Engineer: The site on this DUF465 domain-containing protein mixes exposed nonpolar side chains with many lysines and arginines, so a binder faces both oily surface and concentrated positive charge. Our candidate is a helical minibinder of 89 residues.

Target: MIHADLIDLHLRSWRNSMVNEKGLYDRLKSENEDFKKWARLHHEIESRLSDLKRLKFMSSEEDLERKKLQKQKLIAKDHMQYIIDRYKKK

Starting binder: PSIEERIEEIELIIFVLKNIISELEDIQDELADELGIDPEGEVPEPSPEQGIELIIYVLIGMILEPLRKILREKKEILEELEEEFEENQ

A model of the two together, with the target as the first chain:
């Protein structure tokens, strides 16, 4: 009984946190032009990486592009997280 | 629950799954580069000094496949709910 009530409270708290995070993400995609640009770039990079990963044989140029895109993806993600963190602190 | 509430719940699940898959894919990509593995090639035989990193790489691959399947299933459910919602407009 007590353990089940505590688990339920934690699940509800976690779910509420995810709802808030998704809400902020969706709001930033629509209202913050910098966030929107980084999110679009991140999506385009993911699409290109998916295409590259489907190749049976990757040329040295394609492999270099893949590594560059992986770094750019992380940079885009870091910029998006920075914006998220600033909105959460307000 | 209403159709709208069911849509919201599925959208949240999809959001969480996409984020988890993206993080795991980022880790897998970094490990592939460190291990010298072609992402679409065959996994090489592990060397003793690469043991733990190769194990983690394989485990992530094993986790990603069922997560991708679950994501596809949730996207299908969302599509069905959205069609039902449009029919009730």
């Amino acid at each position: 009984m007590i353990h089940a009530d505590l688990i339920d409270l934690h699940l509800r708290s976690w779910r509420n946190s995810m709802v808030n995070e998704k809400g902020l993400y969706d709001r930033l995609k629509s209202e913050n032009e910098d966030f929107k640009k980084w999110a679009r770039l991140h999506h385009e990079i993911e699409s290109r990486l998916s295409d590259l990963k489907r190749l049976k044989f990757m040329s040295s140029e394609e492999d270099l592009e893949r590594k560059k895109l992986q770094k750019q993806k992380l940079i885009a993600k870091d910029h998006m997280q920075y914006i998220i963190d600033r909105y959460k602190k307000k | 629950p209403s159709i709208e509430e069911r849509i919201e719940e599925i959208e949240l699940i999809i959001f969480v799954l996409k984020n988890i898959i993206s993080e795991l894919e980022d880790i897998q990509d970094e490990l592939a580069d460190e291990l010298g593995i072609d992402p679409e090639g065959e996994v090489p035989e592990p060397s003793p000094e690469q043991g733990i990193e190769l194990i983690i790489y394989v485990l992530i691959g094993m986790i990603l496949e069922p997560l991708r399947k679950i994501l596809r299933e949730k996207k299908e459910i969302l599509e069905e709910l959205e069609e039902e919602f449009e029919e009730n407009q």

How do they meet?

Analyst: Every structure and binding effect here is computed, not measured. The binder's first helix lies along the site, with Leu12, Phe15 and Val16 against the target stretch from Trp14 to Tyr25. Binder Glu9 pairs with target Arg15, while binder Glu23, Asp26 and Asp29 form salt bridges with target lysines. Each mutant is compared with the parent, meaning the best design so far.

Engineer: What happens with D26E, D29M and P39V?

Analyst: Predicted affinity is essentially unchanged, so the parent stays. In a shifted pose, Glu26 keeps the salt bridge to target Lys77, loses the one to Lys73 and leans on Leu74. Met29 still touches target Gln70 but cannot pair with Lys53, and loop residue Val39 gives up proline's contact with target Arg66. Gains and losses may cancel.

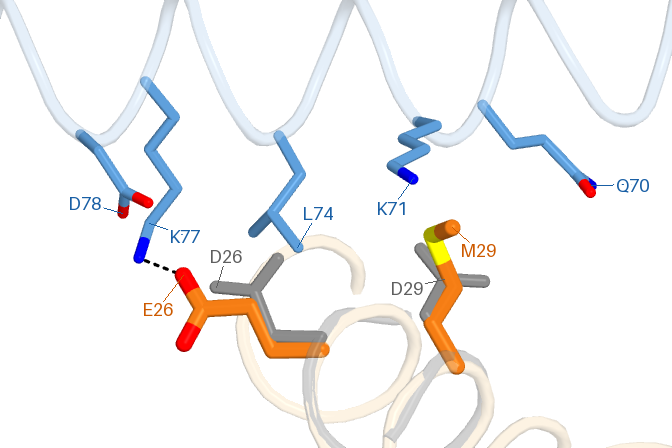
D26E and D29M near target Gln70, Leu74 and Lys77, with the old binder overlaid on the new pose, old side chains gray, new ones orange and target residues blue. Here and below, any dashes link polar atoms that lie close in one sampled model; the description keeps to bonds found in a majority of the models.

Engineer: And R68E, in the second helix?

Analyst: It leaves predicted affinity about level and is not kept. Neither side chain makes a lasting contact with the target, which probably explains why reversing the charge matters so little.

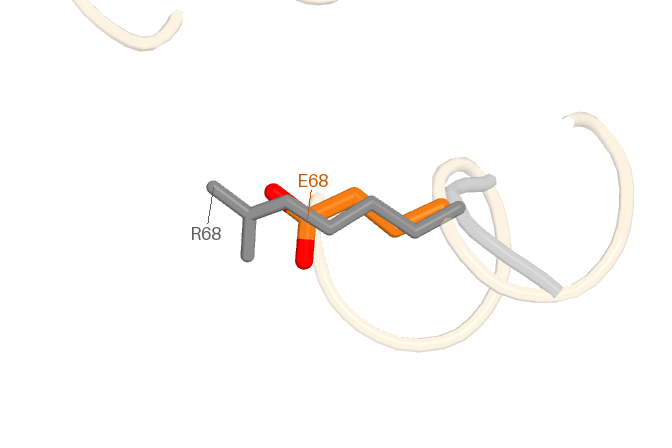
R68E, with no target residue near enough to draw.

Engineer: What does P39G do in the loop?

Analyst: Predicted affinity increases, and this mutant becomes the parent. Proline rests against target Arg66, whereas glycine has no consistent partner, so the contacts do not explain the gain. Replacing a rigid residue with a flexible one may let the loop settle more comfortably.

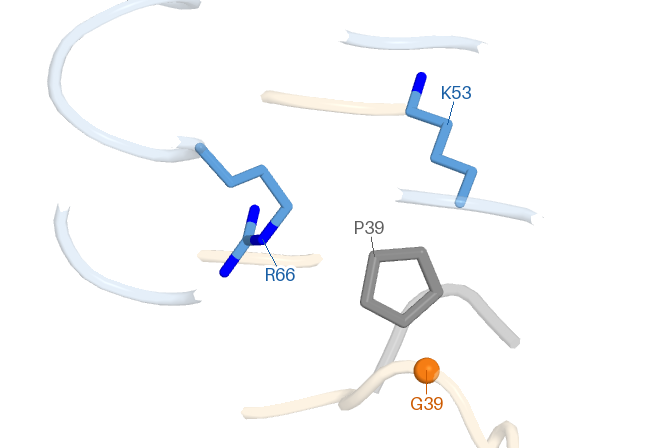
P39G beside target Lys53 and Arg66.

Engineer: How about E11D, D26P and D29S?

Analyst: Together they are expected to reduce affinity. Position 11 only grazes target Lys22 either way. Pro26 touches target Leu74 but forfeits the salt bridges to Lys73 and Lys77, and Ser29 hydrogen-bonds to target Gln70 while losing Lys53. A new pair between binder Glu25 and target Lys73 apparently cannot compensate. Proline also lacks the backbone hydrogen that a helix needs for its regular bonding.

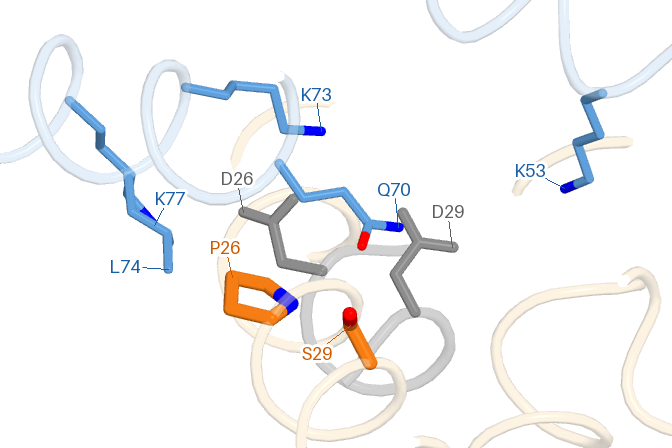
D26P and D29S among target Lys53, Gln70, Lys73, Leu74 and Lys77.

Engineer: What of V16Y, S22I and E23Y?

Analyst: Predicted affinity decreases sharply. In the parent, Val16 nestles against target Trp14 and Met18, Ser22 hydrogen-bonds to target Glu46, and Glu23 pairs with target Lys77. The mutant has no reliable bound arrangement to inspect. Crowding by Tyr16 and loss of the polar links are both plausible causes.

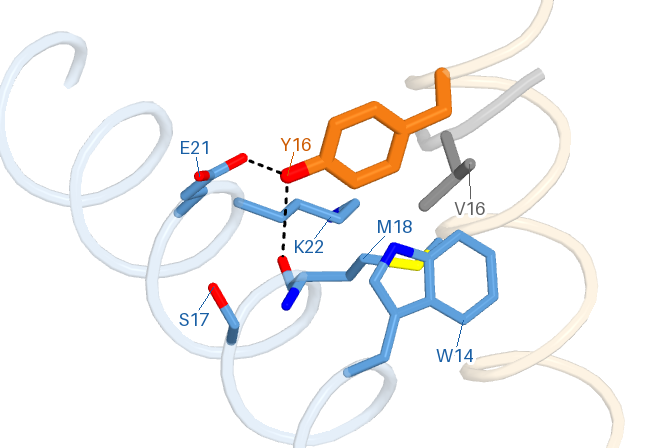
V16Y with target Trp14, Met18 and their neighbors.

Engineer: Suppose the mutations are F15H, D33Q and E40V.

Analyst: That combination is expected to reduce affinity. Phe15 lies against target Glu21, Lys22 and Tyr25, and the smaller, more polar histidine loses Glu21. Gln33 gives up aspartate's salt bridge to target Arg66, while position 40 trades a glancing contact with target Lys56 for one with Met58. Thinner packing, the missing charge pair or both could be responsible.

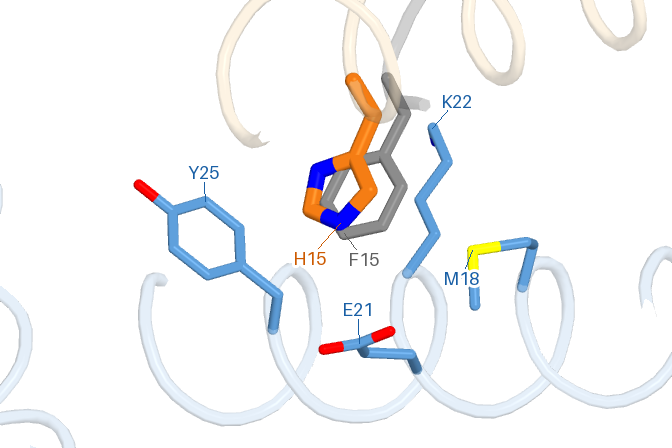
F15H beside target Met18, Glu21, Lys22 and Tyr25.

Engineer: Where do E9Q, L12Q and D29E lead?

Analyst: To a large decrease in predicted affinity. Gln9 loses the salt bridge to target Arg15. Leu12 covers target Arg15, Met18, Val19 and Lys22, but glutamine instead hydrogen-bonds to the target backbone at Asn20 and Lys22. The binder shifts, and its Val16 leaves target Trp14. Glu29 adds a salt bridge to target Arg66, and binder Ile20 moves onto target Trp14 and Met18, but these seem poor substitutes for the original fit.

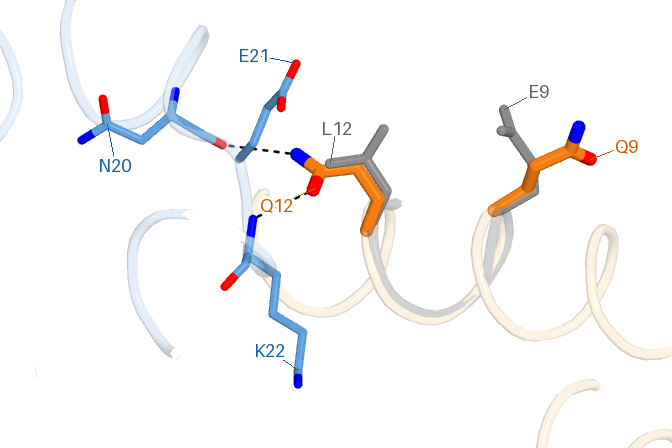
L12Q and E9Q near target Asn20, Glu21 and Lys22, with the old binder overlaid on the new pose.

Engineer: And E11D with L12F and E23M?

Analyst: Predicted affinity decreases steeply. Phe12 reaches the same target residues as leucine, and Asp11 pairs with target Lys22, though it also approaches the like charge of target Asp26. Met23 loses the salt bridge to target Lys77, and binder Glu9 parts from target Arg15. The cost may be largely electrostatic, although a poorly fitting ring cannot be excluded.

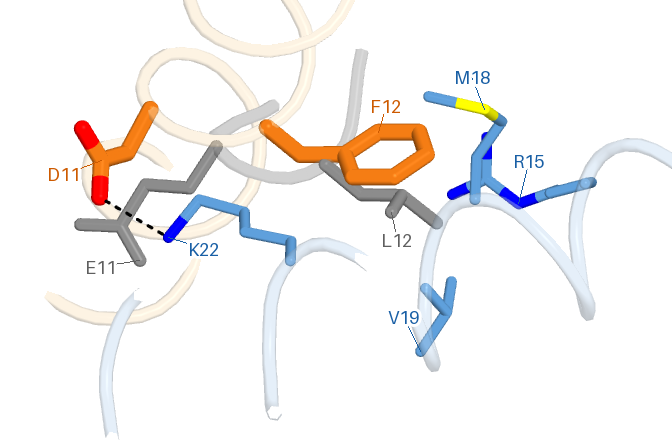
L12F and E11D with target Arg15, Met18, Val19 and Lys22.

Engineer: How does the mutant with L12D, F15D and V16Y fare?

Analyst: These mutations are expected to reduce affinity greatly. All three parent residues pack along the target helix between Trp14 and Tyr25, and the mutant cannot be placed with confidence. Burying aspartates there would mean stripping water from their charges, a likely penalty whatever the tyrosine contributes.

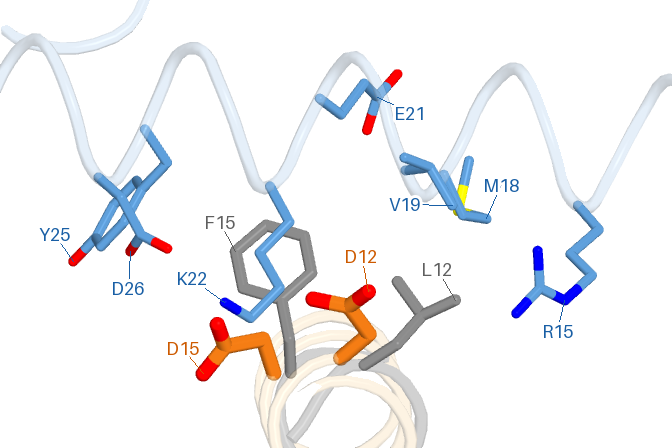
L12D and F15D overlaid on the parent's pose, near target Met18, Val19, Lys22 and Tyr25.

Engineer: What about Q28G alone?

Analyst: Predicted affinity decreases. Neither residue holds on to the target, so direct contacts offer no explanation. Position 28 is within the first helix, however, and glycine's flexibility may destabilize the structure that presents the binding side chains.

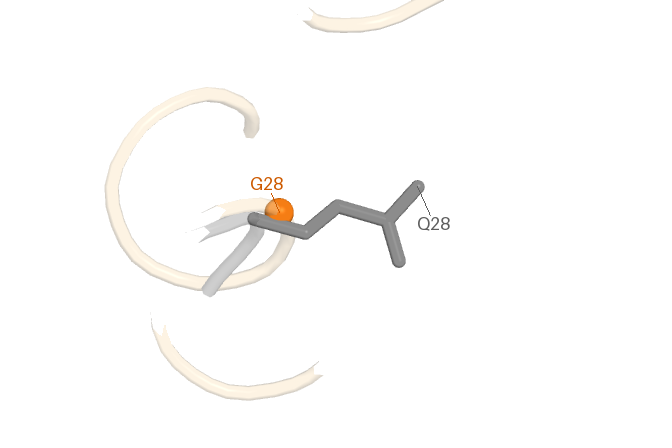
Q28G, with no target residue within drawing range.

Engineer: And D26F?

Analyst: It is expected to reduce affinity. The ring rests on target Leu74, but aspartate's salt bridges to Lys73 and Lys77 disappear. Nearby pairs rearrange, with binder Asp29 switching from target Lys53 to Arg66. This single mutation suggests that negative charge at position 26 is worth more than added nonpolar contact.

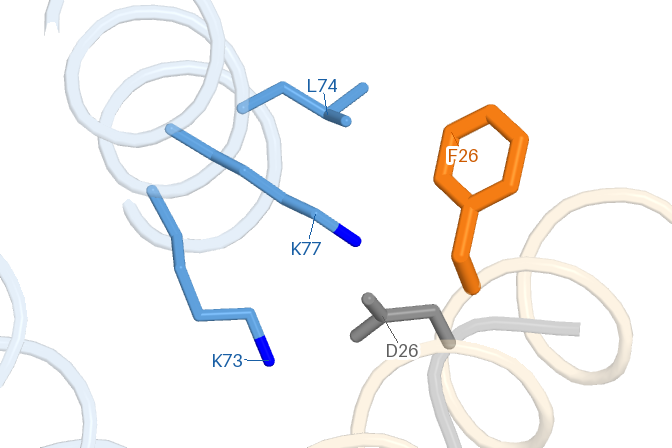
D26F beside target Lys73, Leu74 and Lys77.

Engineer: What comes of L12D, F15E and E40N?

Analyst: Predicted affinity decreases markedly, and no dependable pose emerges. In the parent, Glu40 only skims target Lys56, while Leu12 and Phe15 cover a patch that includes target Met18, Val19 and Tyr25. The acids at 12 and 15 are therefore the likelier cause, though this mutant cannot separate the effects.

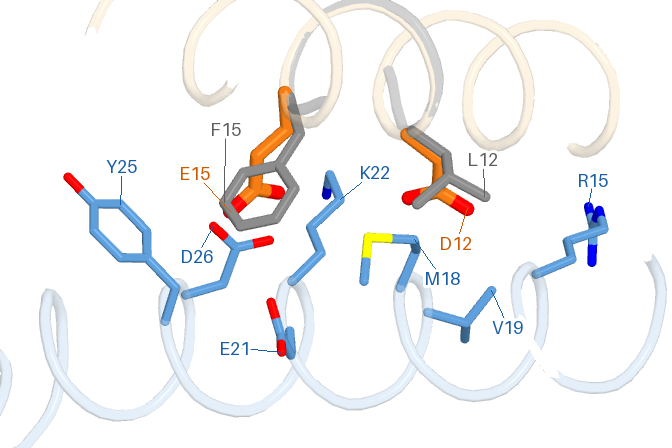
F15E and L12D overlaid on the parent's pose, with target Arg15, Met18, Glu21, Lys22 and Tyr25.

Engineer: What is the effect of E80K?

Analyst: Predicted affinity hardly moves, and the parent still carries only P39G. This second-helix position has no regular target partner with either charge.

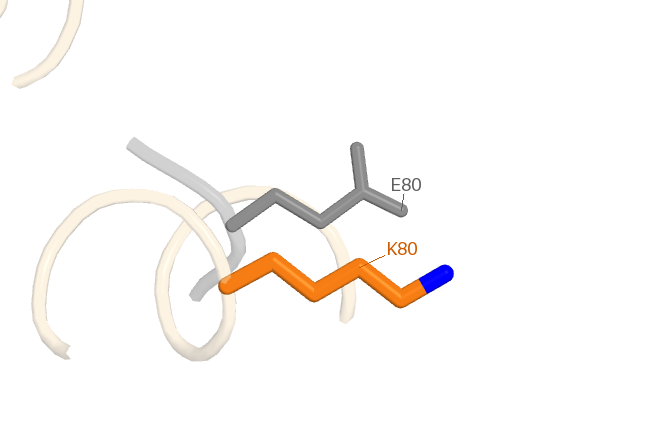
E80K, with no target residue close enough to show.

Engineer: How about E11R, E23V and D29E?

Analyst: This set is expected to reduce affinity. Arg11, like the glutamate before it, just brushes target Lys22. Val23 loses the salt bridge to target Lys77, and Glu29 hydrogen-bonds to target Gln70 but no longer pairs with Lys53. Binder Glu25 picks up target Lys53 and Lys73, which suggests that salt bridges are not freely interchangeable.

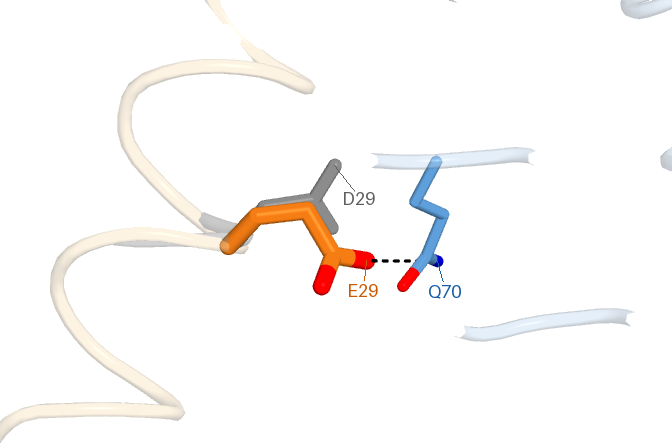
D29E beside target Gln70, with the old binder overlaid on the new pose.

Engineer: And L12A, E23G and D29E?

Analyst: Predicted affinity decreases by a wide margin. Ala12 still meets target Met18, Val19 and Lys22 but falls short of Arg15, and binder Val16 loses target Trp14. Gly23 cannot form the salt bridge to target Lys77 and may loosen the helix. Those losses appear to outweigh Glu29's pairing with target Lys53 and Arg66.

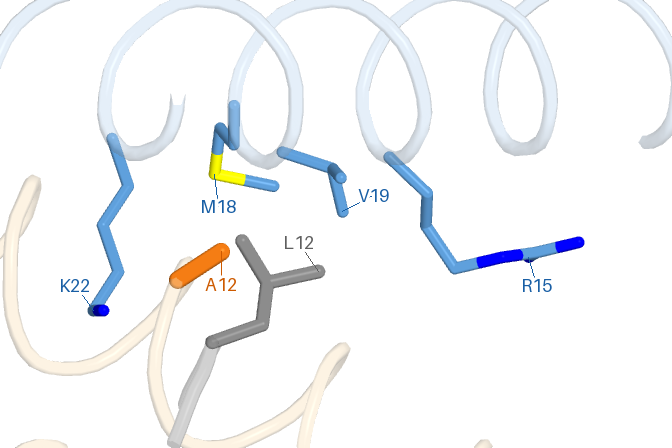
L12A with target Arg15, Met18, Val19 and Lys22.

Engineer: What does F15Q do by itself?

Analyst: It is expected to reduce affinity severely. Without the ring lying against target Glu21, Lys22 and Tyr25, the binder has no trustworthy placement. Even charged residues offer hydrocarbon stems to pack against, and a flat, nonpolar ring probably suits those stems and the tyrosine much better than an amide does.

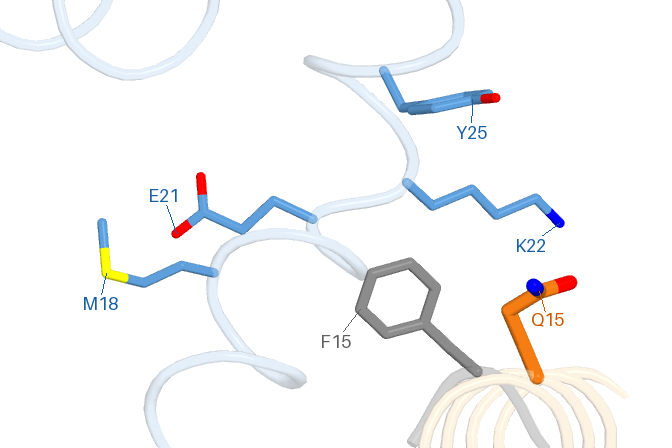
F15Q near target Met18, Glu21, Lys22 and Tyr25.

Engineer: What happens with S22T, E40N and R68E?

Analyst: They are expected to enhance affinity, and all three join P39G in the new parent. Where Glu40 merely skims target Lys56, Asn40 settles against Phe57 and Met58 in the target's loop and hydrogen-bonds to the Met58 backbone. Thr22 loses serine's hydrogen bond to target Glu46, and Glu68 comes just within reach of target Lys53. Binder Glu25 now pairs with target Lys53 and Lys73, binder Asp29 releases Lys53, and binder Asp26 touches target Leu74. The loop contact is an attractive explanation, especially as R68E alone is neutral in the starting design, but no mutant isolates it.

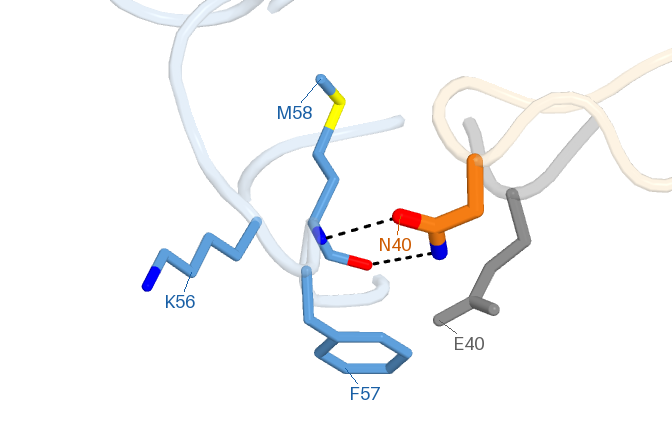
E40N beside target Lys56, Phe57 and Met58, with the old binder overlaid on the new pose.

Engineer: And V16I on that parent?

Analyst: Predicted affinity holds about steady, so valine stays. Both side chains sit against target Trp14 and Met18, which seem to accept an extra carbon without rewarding it.

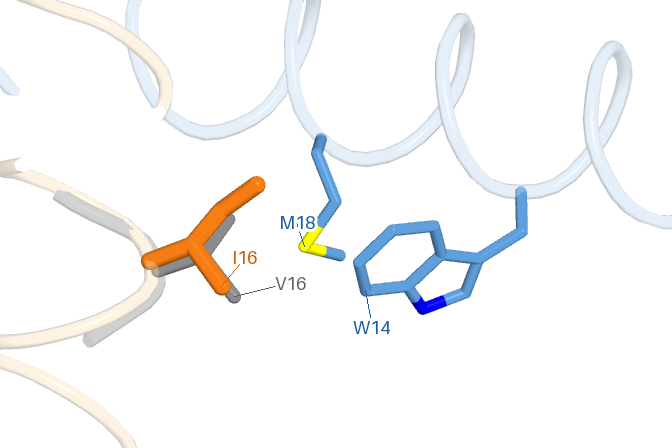
V16I against target Trp14 and Met18.

Engineer: What about E9N, E11L and D29E?

Analyst: Predicted affinity decreases. Asn9 replaces the salt bridge to target Arg15 with a hydrogen bond, and Leu11 remains at the fringe of target Lys22. Glu29 keeps the contacts with target Gln70 and adds a salt bridge to Arg66. The lost charge at position 9 or an exposed leucine could outweigh that addition.

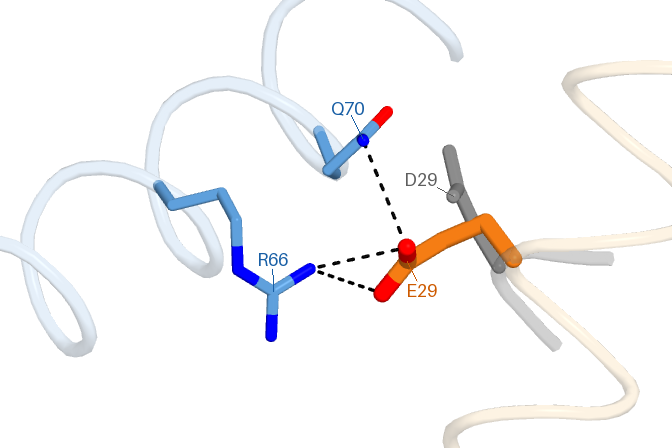
D29E with target Arg66 and Gln70.

Engineer: Which design comes out best overall?

Analyst: The one carrying S22T, P39G, E40N and R68E, whose predicted affinity is far above that of the start and whose interface is modelled with confidence.

Its sequence is: PSIEERIEEIELIIFVLKNIITELEDIQDELADELGIDGNGEVPEPSPEQGIELIIYVLIGMILEPLEKILREKKEILEELEEEFEENQ

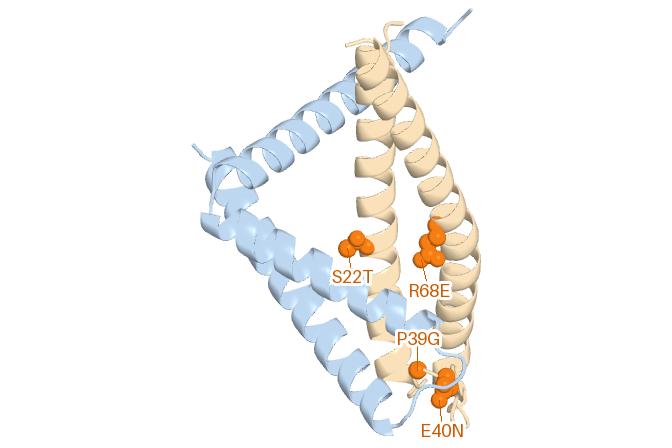
The whole final complex, with the target pale blue, the binder pale orange and side chains that differ from the start as orange spheres.

Engineer: So what does this target want from a binder?

Analyst: The predictions favor a helix with a nonpolar patch followed by an acidic stretch. The patch uses leucine at 12, phenylalanine at 15 and valine or isoleucine at 16 to cover the target from Trp14 to Tyr25, with binder Glu9 alongside to meet target Arg15. Acids at 23, 25 and 26 answer target Lys53, Lys73 and Lys77, while binder Asp29 hydrogen-bonds to target Gln70. In the binder's loop, the favored design has Gly39, whose backbone now hydrogen-bonds to target Asp63, and Asn40 against target Phe57 and Met58.

The predictions argue against polar replacements in the patch, removing the acids that face the lysines, and glycine or proline within the first helix. The evidence is most direct at binder positions 15, 26, 28 and 39, where single mutations change the outcome. The preferences at 9, 12, 23 and 40 are inferred from combined mutations and deserve more caution.